# Exploring a minibinder interface on a MarR-type protein

Our target is a MarR-type helix-turn-helix domain protein from Actinomycetota, and the sequence may cover just one domain. The site combines helices and loops, with a hydrophobic patch bordered by charged residues.

Here is the target: MNADLRDDTTTAVRLRLALVRLTRALRQGNTAGLSPSQLSALTTIDEFGPLRLSALALIESVGAPVATRVVASLEELGLVTRTDDPLDRRATLVTLSREGRATIHELWKQRTLGLSSRLDALSARERADLEAALPALEKMSREL

And here is our starting design, a helical minibinder of 72 residues: DDRRRRLDRRYRRLRRVADRHPNFRRSFDRFARRYRRFMRSGGLEDDASYRRFSAGMVDYYAKFLARIRRSQ

Folding the sequences together gives this model.
């Protein structure tokens, strides 16, 4: 019982560190030339857009001036567009442009290729063990 | 069909957050009734209705998260 509990805690620490390190490694060089705040905002707009700037600020946990500056910078790059909400003229909606959608797709594609390259560095046994673990990781990643 | 799938995914995410935070369940239950009403109404086929509901849902989600964060 105590050994099992200790093994679970050790596994959790190791898993957290591995996930953080792997995610960091995959991000290196695969940022589409964007800052971390720009990437975070672009990702949120991809998932939740069209959305109001105030909603973006709340989701990103930043102040309205920060959200405004980040969106302005993405707009300058041609990655997002603003439109007036036809049902609420005081509201502005932010959505991905075609270029923004393409940028996000290319980013995820490049990160997947980077992960595939790292999988190729594993032995066949290591790869098989990792593949067998995927259902558990997918279950753990679901929101309950 | 893409509209339905997109809203369903967002709804399920909101529901999972609400399930973890019982103090906010009444607020979520009210939203859930609005969601079901919208999905029955045929609003997915009207562009203005869809856009309004979709943006409002994201607004609700963002405010819901902020309320939870303030309570912790």
């Amino acid at each position: 019982m105590n050994a099992d509990l200790r093994d679970d805690t050790t596994t959790a620490v190791r898993l957290r560190l591995a996930l953080v390190r792997l995610t960091r490694a995959l991000r290196q060089g695969n940022t589409a030339g964007l800052s971390p705040s720009q990437l975070s905002a672009l990702t949120t707009i991809d998932e939740f857009g069209p959305l109001r700037l105030s909603a973006l600020a709340l989701i990103e946990s930043v102040g309205a001036p920060v959200a405004t500056r980040v969106v302005a910078s993405l707009e300058e790059l041609g990655l997002v567009t603003r439109t007036d909400d036809p049902l609420d003229r005081r509201a502005t909606l932010v959505t991905l442009s075609r270029e923004g959608r393409a940028t996000i797709h290319e980013l995820w594609k490049q990160r997947t290729l980077g992960l595939s390259s790292r999988l190729d560095a594993l032995s066949a046994r290591e790869r098989a063990d990792l593949e067998a673990a995927l259902p558990a990781l997918e279950k753990m990643s679901r929101e309950l | 069909d893409d509209r339905r799938r997109r809203l369903d995914r967002r709804y399920r995410r909101l529901r999972r957050v609400a399930d973890r935070h019982p103090n906010f369940r009444r607020s979520f239950d009210r939203f859930a009734r609005r969601y079901r009403r919208f999905m029955r109404s045929g609003g997915l086929e009207d562009d203005a209705s869809y856009r309004r509901f979709s943006a409002g849902m994201v607004d609700y989600y963002a405010k819901f998260l902020a309320r939870i964060r303030r309570s912790q």

All structures and binding outcomes here are computed predictions, not measurements.

The binder's helix 1 lies along target residues D46 to G49 and reaches the target's C-terminal end. Helix 3 covers the target's F48, L51, A55, L58 and I59. Each mutant is made from the best design so far, the incumbent, and compared with it. Mutations are always in the binder.

## Helix 3 and the hydrophobic patch

There is reason to expect that R69L makes binding much weaker. The binder's R69 hydrogen-bonds to target S61 and to the backbone of target L58. A leucine side chain can do neither, which may be why the mutant has no reliable placement on the target. We keep arginine.

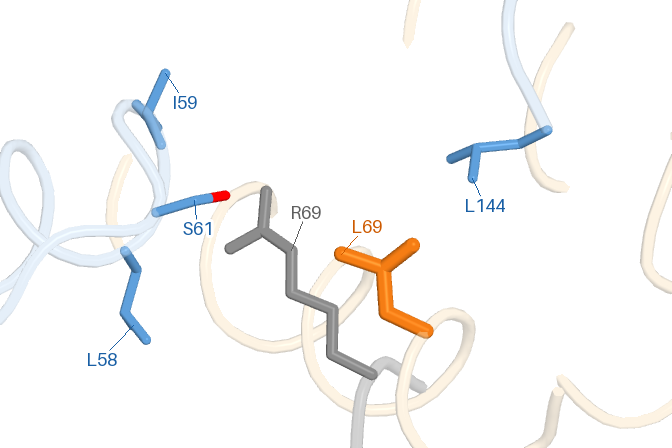
R69L beside target L58, I59 and S61, with the old side chain gray, the new one orange and target residues blue. Each close-up shows one of several predicted models, with close polar atoms joined by dashes; only those that persist from model to model count as bonds in the text.

For R51W/R52I/V58M, predicted binding heads sharply downward. In the incumbent, R51 grazes target P86, R52 rests on target L87, and V58 sits against target F48 and L51. The mutant finds no convincing pose. Methionine may crowd the patch, but we cannot separate the three changes, and none is kept.

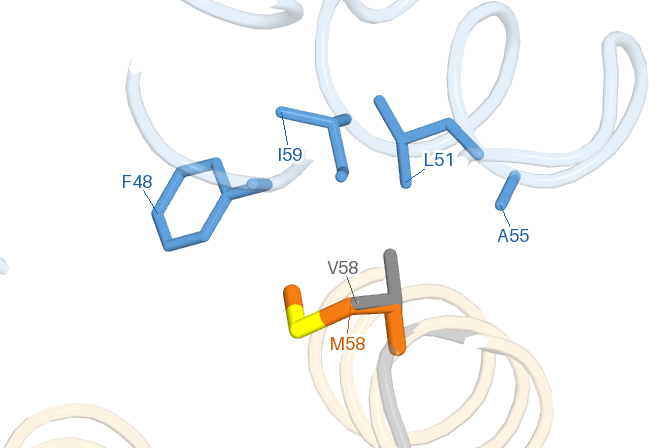
V58M among target F48, L51, A55 and I59.

## Helix 1 and the target's loops

The bottom line on R6K/Y61V is poorer predicted binding. K6 keeps the hydrogen bond to the backbone of target G49 but loses the one to D46. V61 only brushes target F48, where tyrosine packs, and binder R13 also comes off that ring. Either mutation could be responsible, and the incumbent stays.

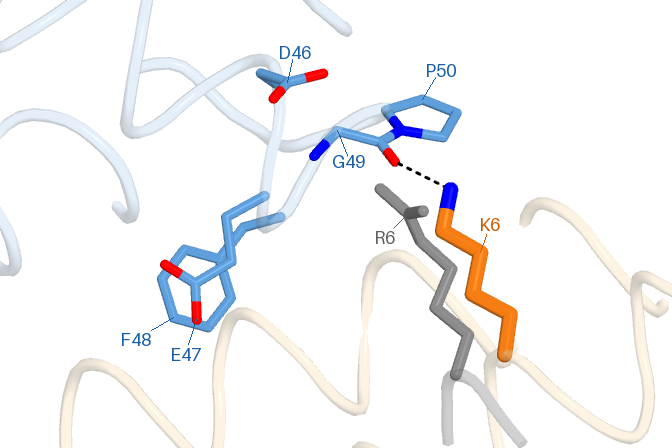
R6K beside target residues D46 through P50.

In silico, the affinity of R16F/R20V falls far below the incumbent's. Binder R16 has no lasting partner, whereas R20 lies against target E143 and hydrogen-bonds to the L144 backbone. Losing that polar attachment may matter, though the mutant gives us no trustworthy structure to check. We discard it.

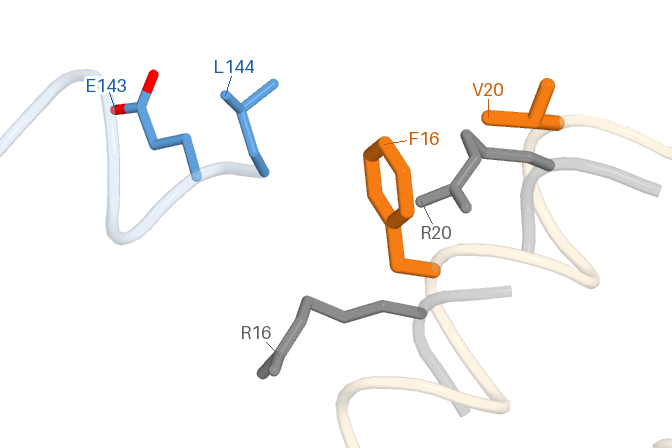
R16F and R20V near target E143 and L144.

From V17K/A48S/R51M, we expect essentially no effect on affinity. K17 turns a faint contact with target E143 into a salt bridge, and M51 trades a brush with target P86 for packing on P50. Meanwhile, S48 loses a light touch on target L87, and binder R13 leaves target F48. Gains and losses may cancel, and the incumbent stays.

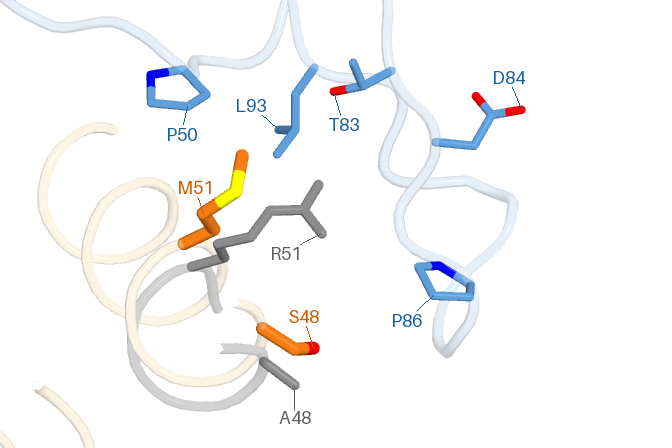
R51M and A48S with target P50, P86 and L93.

## The patch and its charged rim

The short version for A48R/V58I/A62L: much worse predicted binding. Binder A48 only skims target L87, but V58 meets target F48 and L51, and A62 nestles against target A55, L58 and I59. The mutant cannot be placed with confidence, perhaps because those snug positions lack room for larger side chains. We keep none of it.

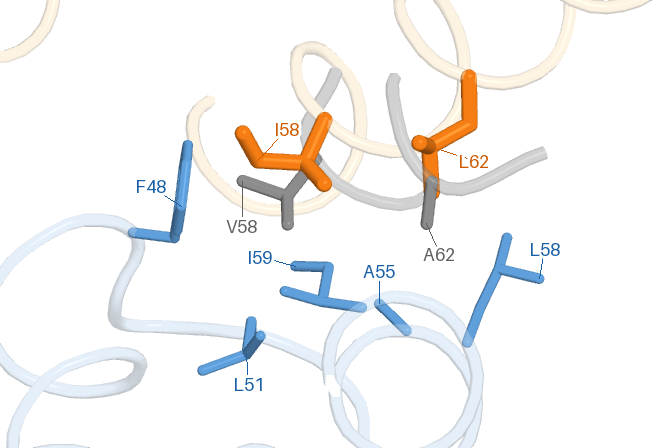
A62L and V58I against target F48, L51, A55, L58 and I59.

We have reason to expect that D59E makes binding neither stronger nor weaker. Aspartate packs against target R52 and forms a salt bridge with it, while glutamate only grazes target R52 and A55. Binder R69 swaps its hydrogen bond to target S61 for packing, and R6 gains one to the target's E47 backbone, possibly compensating. D59 stays.

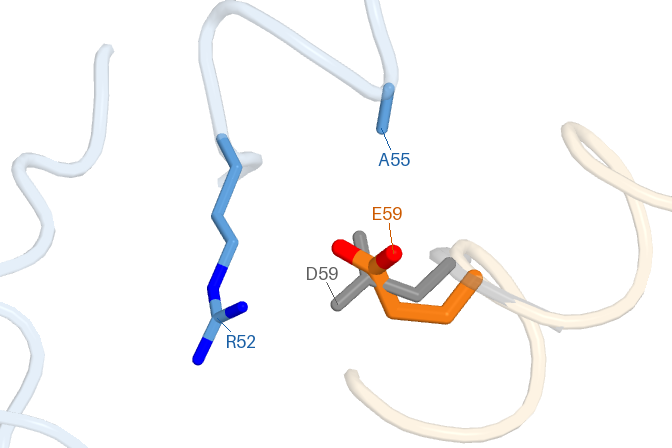
D59E beside target R52 and A55.

To summarize R13Y/K63V, the predicted direction is downward. R13 forms a salt bridge with target E47 and leans on F48; tyrosine gives up both and just reaches target L144. Position 63 brushes target L58 either way, and binder R6 gains a hydrogen bond to the target's E47 backbone. R13Y is the likelier cause, though it isn't isolated. We drop both.

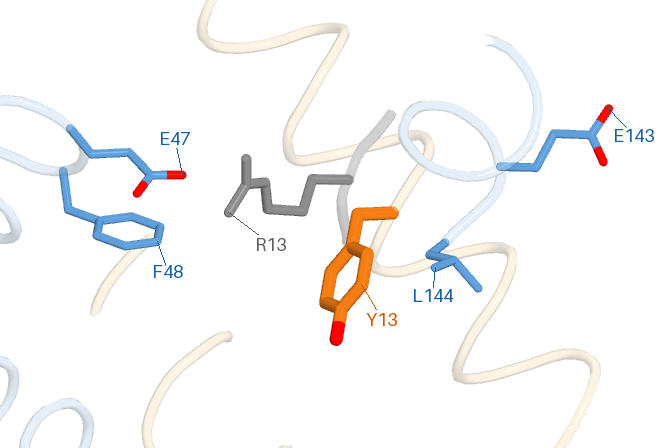
R13Y with target E47, F48, E143 and L144.

Our bottom line on R52V/R69L is much poorer predicted binding. It removes the arginine resting on target L87 and the one bonding to target L58 and S61, and no dependable pose emerges. Since R69L alone already causes a large drop, we learn little about R52V. The incumbent stands.

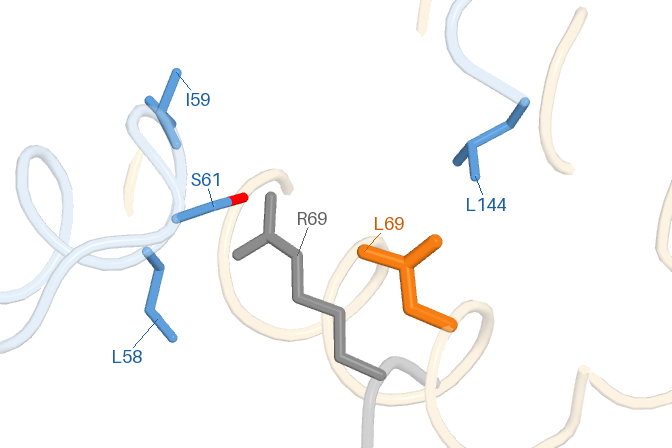
R69L with target L58, I59, S61 and L144.

## Around the target's F48

In silico, R10Y/R16Y/R69K has lower affinity than the incumbent. Y10 retains packing on target F48 and a hydrogen bond to the E47 backbone, but loses those to F48 and G49. Y16 gains a slight touch on target E143, and K69 holds target S61 but releases L58. Binder R6 picks up the target's F48 backbone, while R13 stops packing on that residue. With the losses so scattered, we cannot assign blame, and we keep the incumbent.

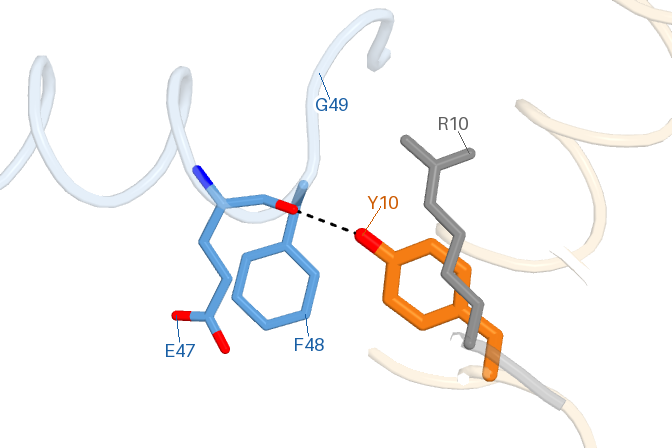
R10Y beside target E47, F48 and G49.

The expected effect of R10Y/Y61D on affinity is severely detrimental. Both original residues pack against target F48, and R10 also bonds to the surrounding backbone. This mutant has no credible pose, whereas the previous one, also carrying Y10, does. That casts suspicion on Y61D, which replaces an aromatic ring with a charge beside a hydrophobic surface. Neither is kept.

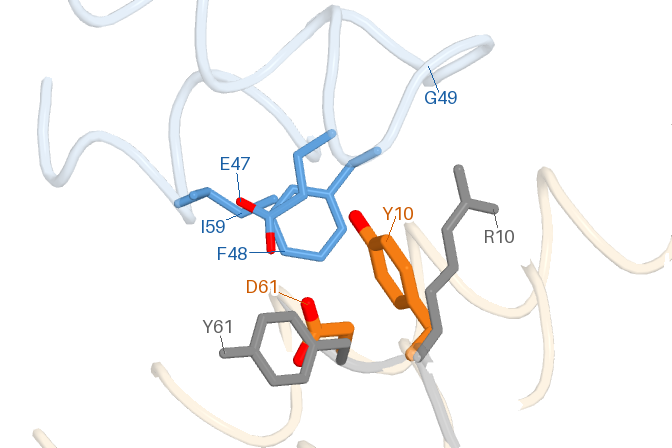
R10Y and Y61D laid onto the earlier design's pose, with target E47, F48, G49 and I59.

In short, L14I/R16A/V58A is predicted to bind better. Two positions without steady contacts now have them: I14 on target F48, and A16 on target E143. The smaller A58 still meets target F48 and L51, and binder L65 gains target I59. Hydrogen bonds from binder R10 to the target's F48 backbone and from R69 to target S61 disappear. Alanine at 58 may let the helices settle closer, but the credit belongs to the set, which becomes our incumbent.

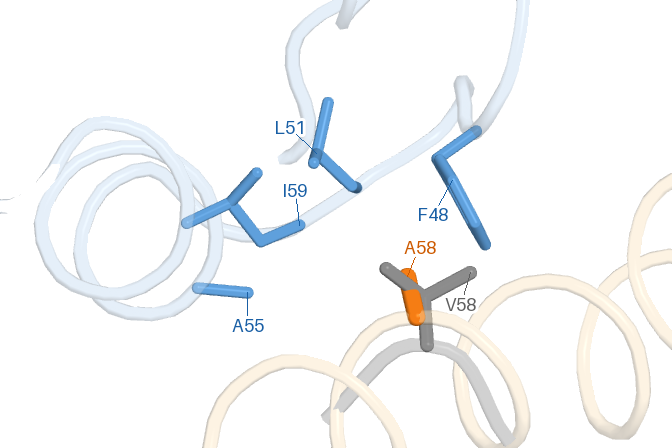
V58A facing target F48, L51, A55 and I59.

There is reason to expect that R10P strengthens binding. Proline keeps the packing on target F48 but gives up hydrogen bonds to the E47 and G49 backbone, and binder R6 loses its bond to target D46. In exchange, binder R9 forms a salt bridge with D46, and R20 packs against target R142 despite their like charges. Proline usually disrupts helices; here it may reshape helix 1 usefully. We carry it forward.

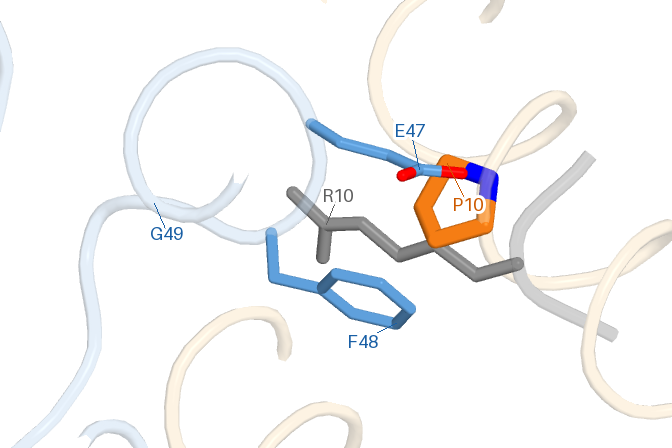
R10P next to target E47, F48 and G49.

## The polar edges

For R6I, predicted binding moves downward. In this incumbent, R6 sits near the target's positively charged R101, and isoleucine makes no stable contact. Removing a repulsion ought to help, so these contacts don't explain the result. R6 stays.

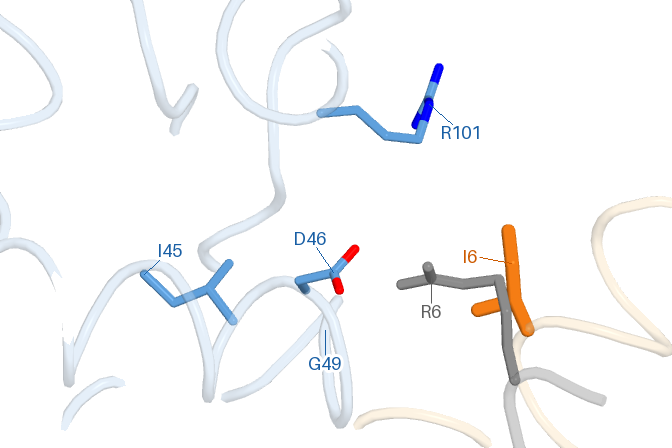
R6I near target I45, D46, G49 and R101.

The bottom line for D59F/R69E is far poorer modelled binding. Phenylalanine cannot reproduce the salt bridge from D59 to target R52, and glutamate cannot donate the hydrogen bonds from R69 to target L58 and S61. No reliable pose remains. The result fits a preference for a donor at 69, although D59F may contribute too. We discard both.

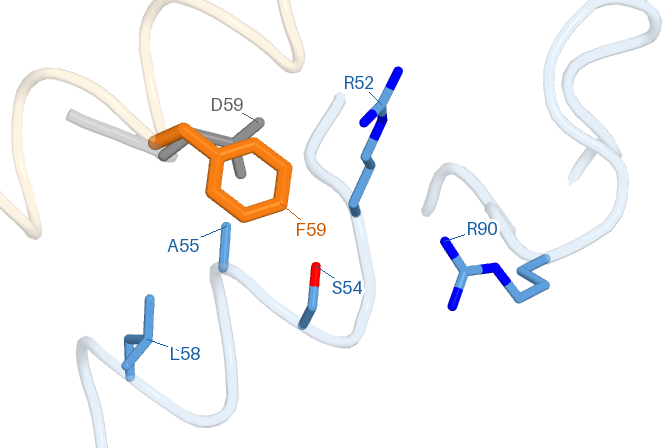
D59F with target R52, S54, A55, L58 and R90.

## Along helix 3 and out to the periphery

In silico, R51Q/A55V improves on the incumbent's affinity. R51 packs against target P50 and L93, whereas glutamine only skims P86 and L93. Binder A55 touches target L93 and shares a backbone hydrogen bond with target P50; valine instead packs against both L93 and target R52. Binder R13 gains packing on target E47 and F48, and the like-charge contact between R20 and target R142 goes away. Binder Y50 loses its packing on target P50, and S54 its hydrogen bond to the target's F48 backbone. Valine may fill its space better, but neither mutation is tested alone. Both join the incumbent.

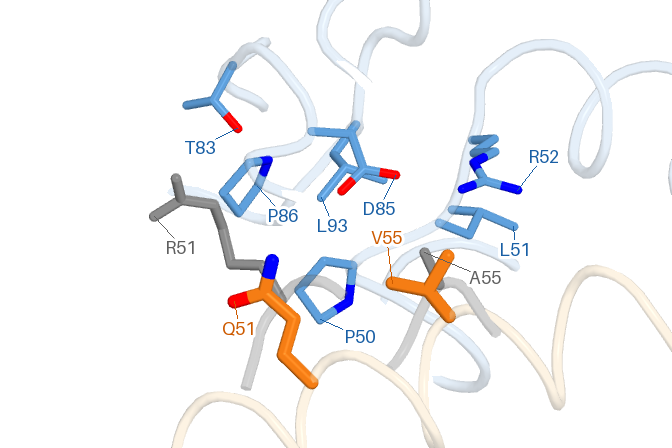
A55V and R51Q with target P50, R52, P86 and L93.

The predicted effect of R15F/A58L/K63G on affinity is strongly detrimental. F15 packs on target L144, where arginine only brushes E143, and G63 gains a faint touch on target L58. The binder's L58 still meets target F48 and L51, yet R9 loses its salt bridge to target D46, and R13 and I14 lose packing on target E47 and F48, respectively. Leucine may wedge the interface open, and glycine may loosen helix 3. We keep the incumbent.

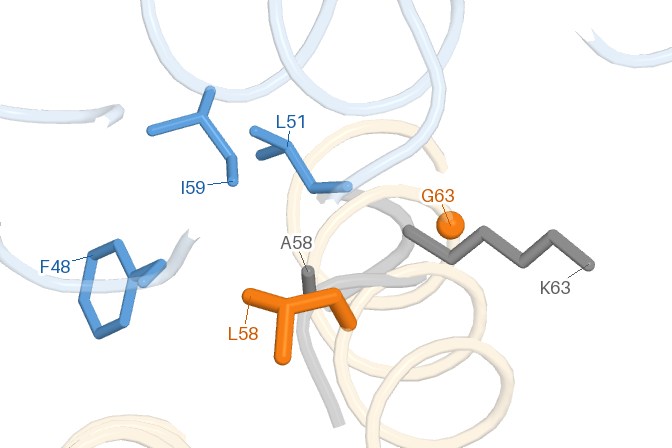
A58L and K63G with target F48, L51 and I59.

The short version for D2E/A16R/R34K: no change expected. Binder positions 2 and 34 have no steady target contact before or after, and R16 loses only alanine's light touch on target E143. This suggests that alanine at 16 contributes little here. The incumbent stays.

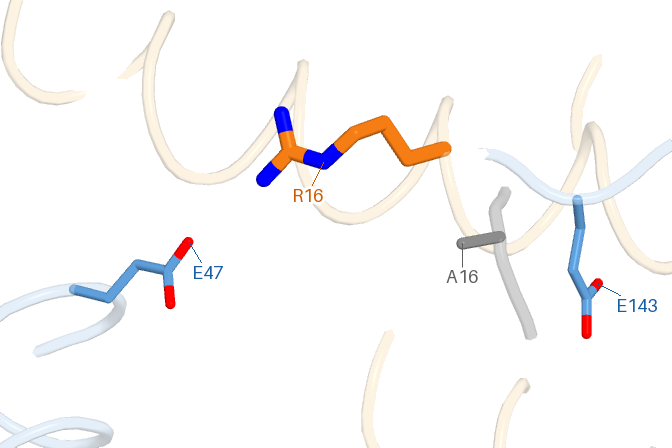
A16R near target E47 and E143.

## What this target wants

Our best design carries R10P/L14I/R16A/R51Q/A55V/V58A. It is predicted to bind far better than the start, with a confidently modelled interface.

Here is its sequence: DDRRRRLDRPYRRIRAVADRHPNFRRSFDRFARRYRRFMRSGGLEDDASYQRFSVGMADYYAKFLARIRRSQ

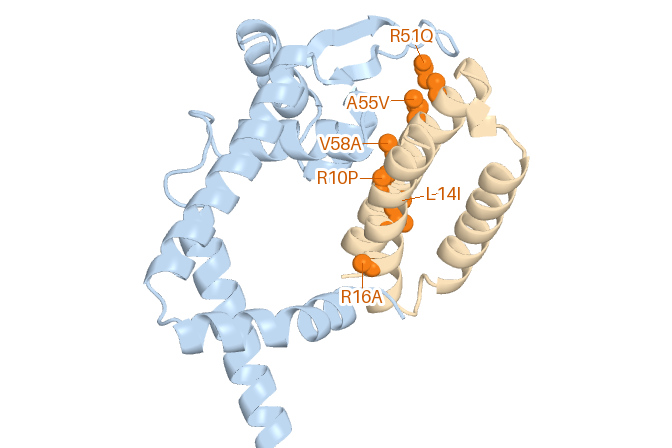
The whole final complex, with the target pale blue, the binder pale orange and side chains that differ from the start as orange spheres.

The predictions favor close packing around target F48, supplied by binder P10, R13, I14, A58 and Y61. Along helix 3, they favor small side chains at 58 and 62, flanked by moderate hydrophobic ones: V55 against target R52 and L93, and L65 against target I59. Much of this is inferred from combined mutations.

At the rim, they favor complementary charges, with binder R9 and R13 facing target D46 and E47. Binder D59 pairs with target R52, although glutamate does about as well without that bridge. Single mutations support proline at 10, arginine at 6, and at 69 an arginine that can donate hydrogen bonds to the target's backbone.

They argue against bulk at binder 58 or 62, giving up the aromatic ring at 61, and hydrophobic replacements for R6 or R69. The favored binder fits snugly over the hydrophobic patch and keeps its edges polar.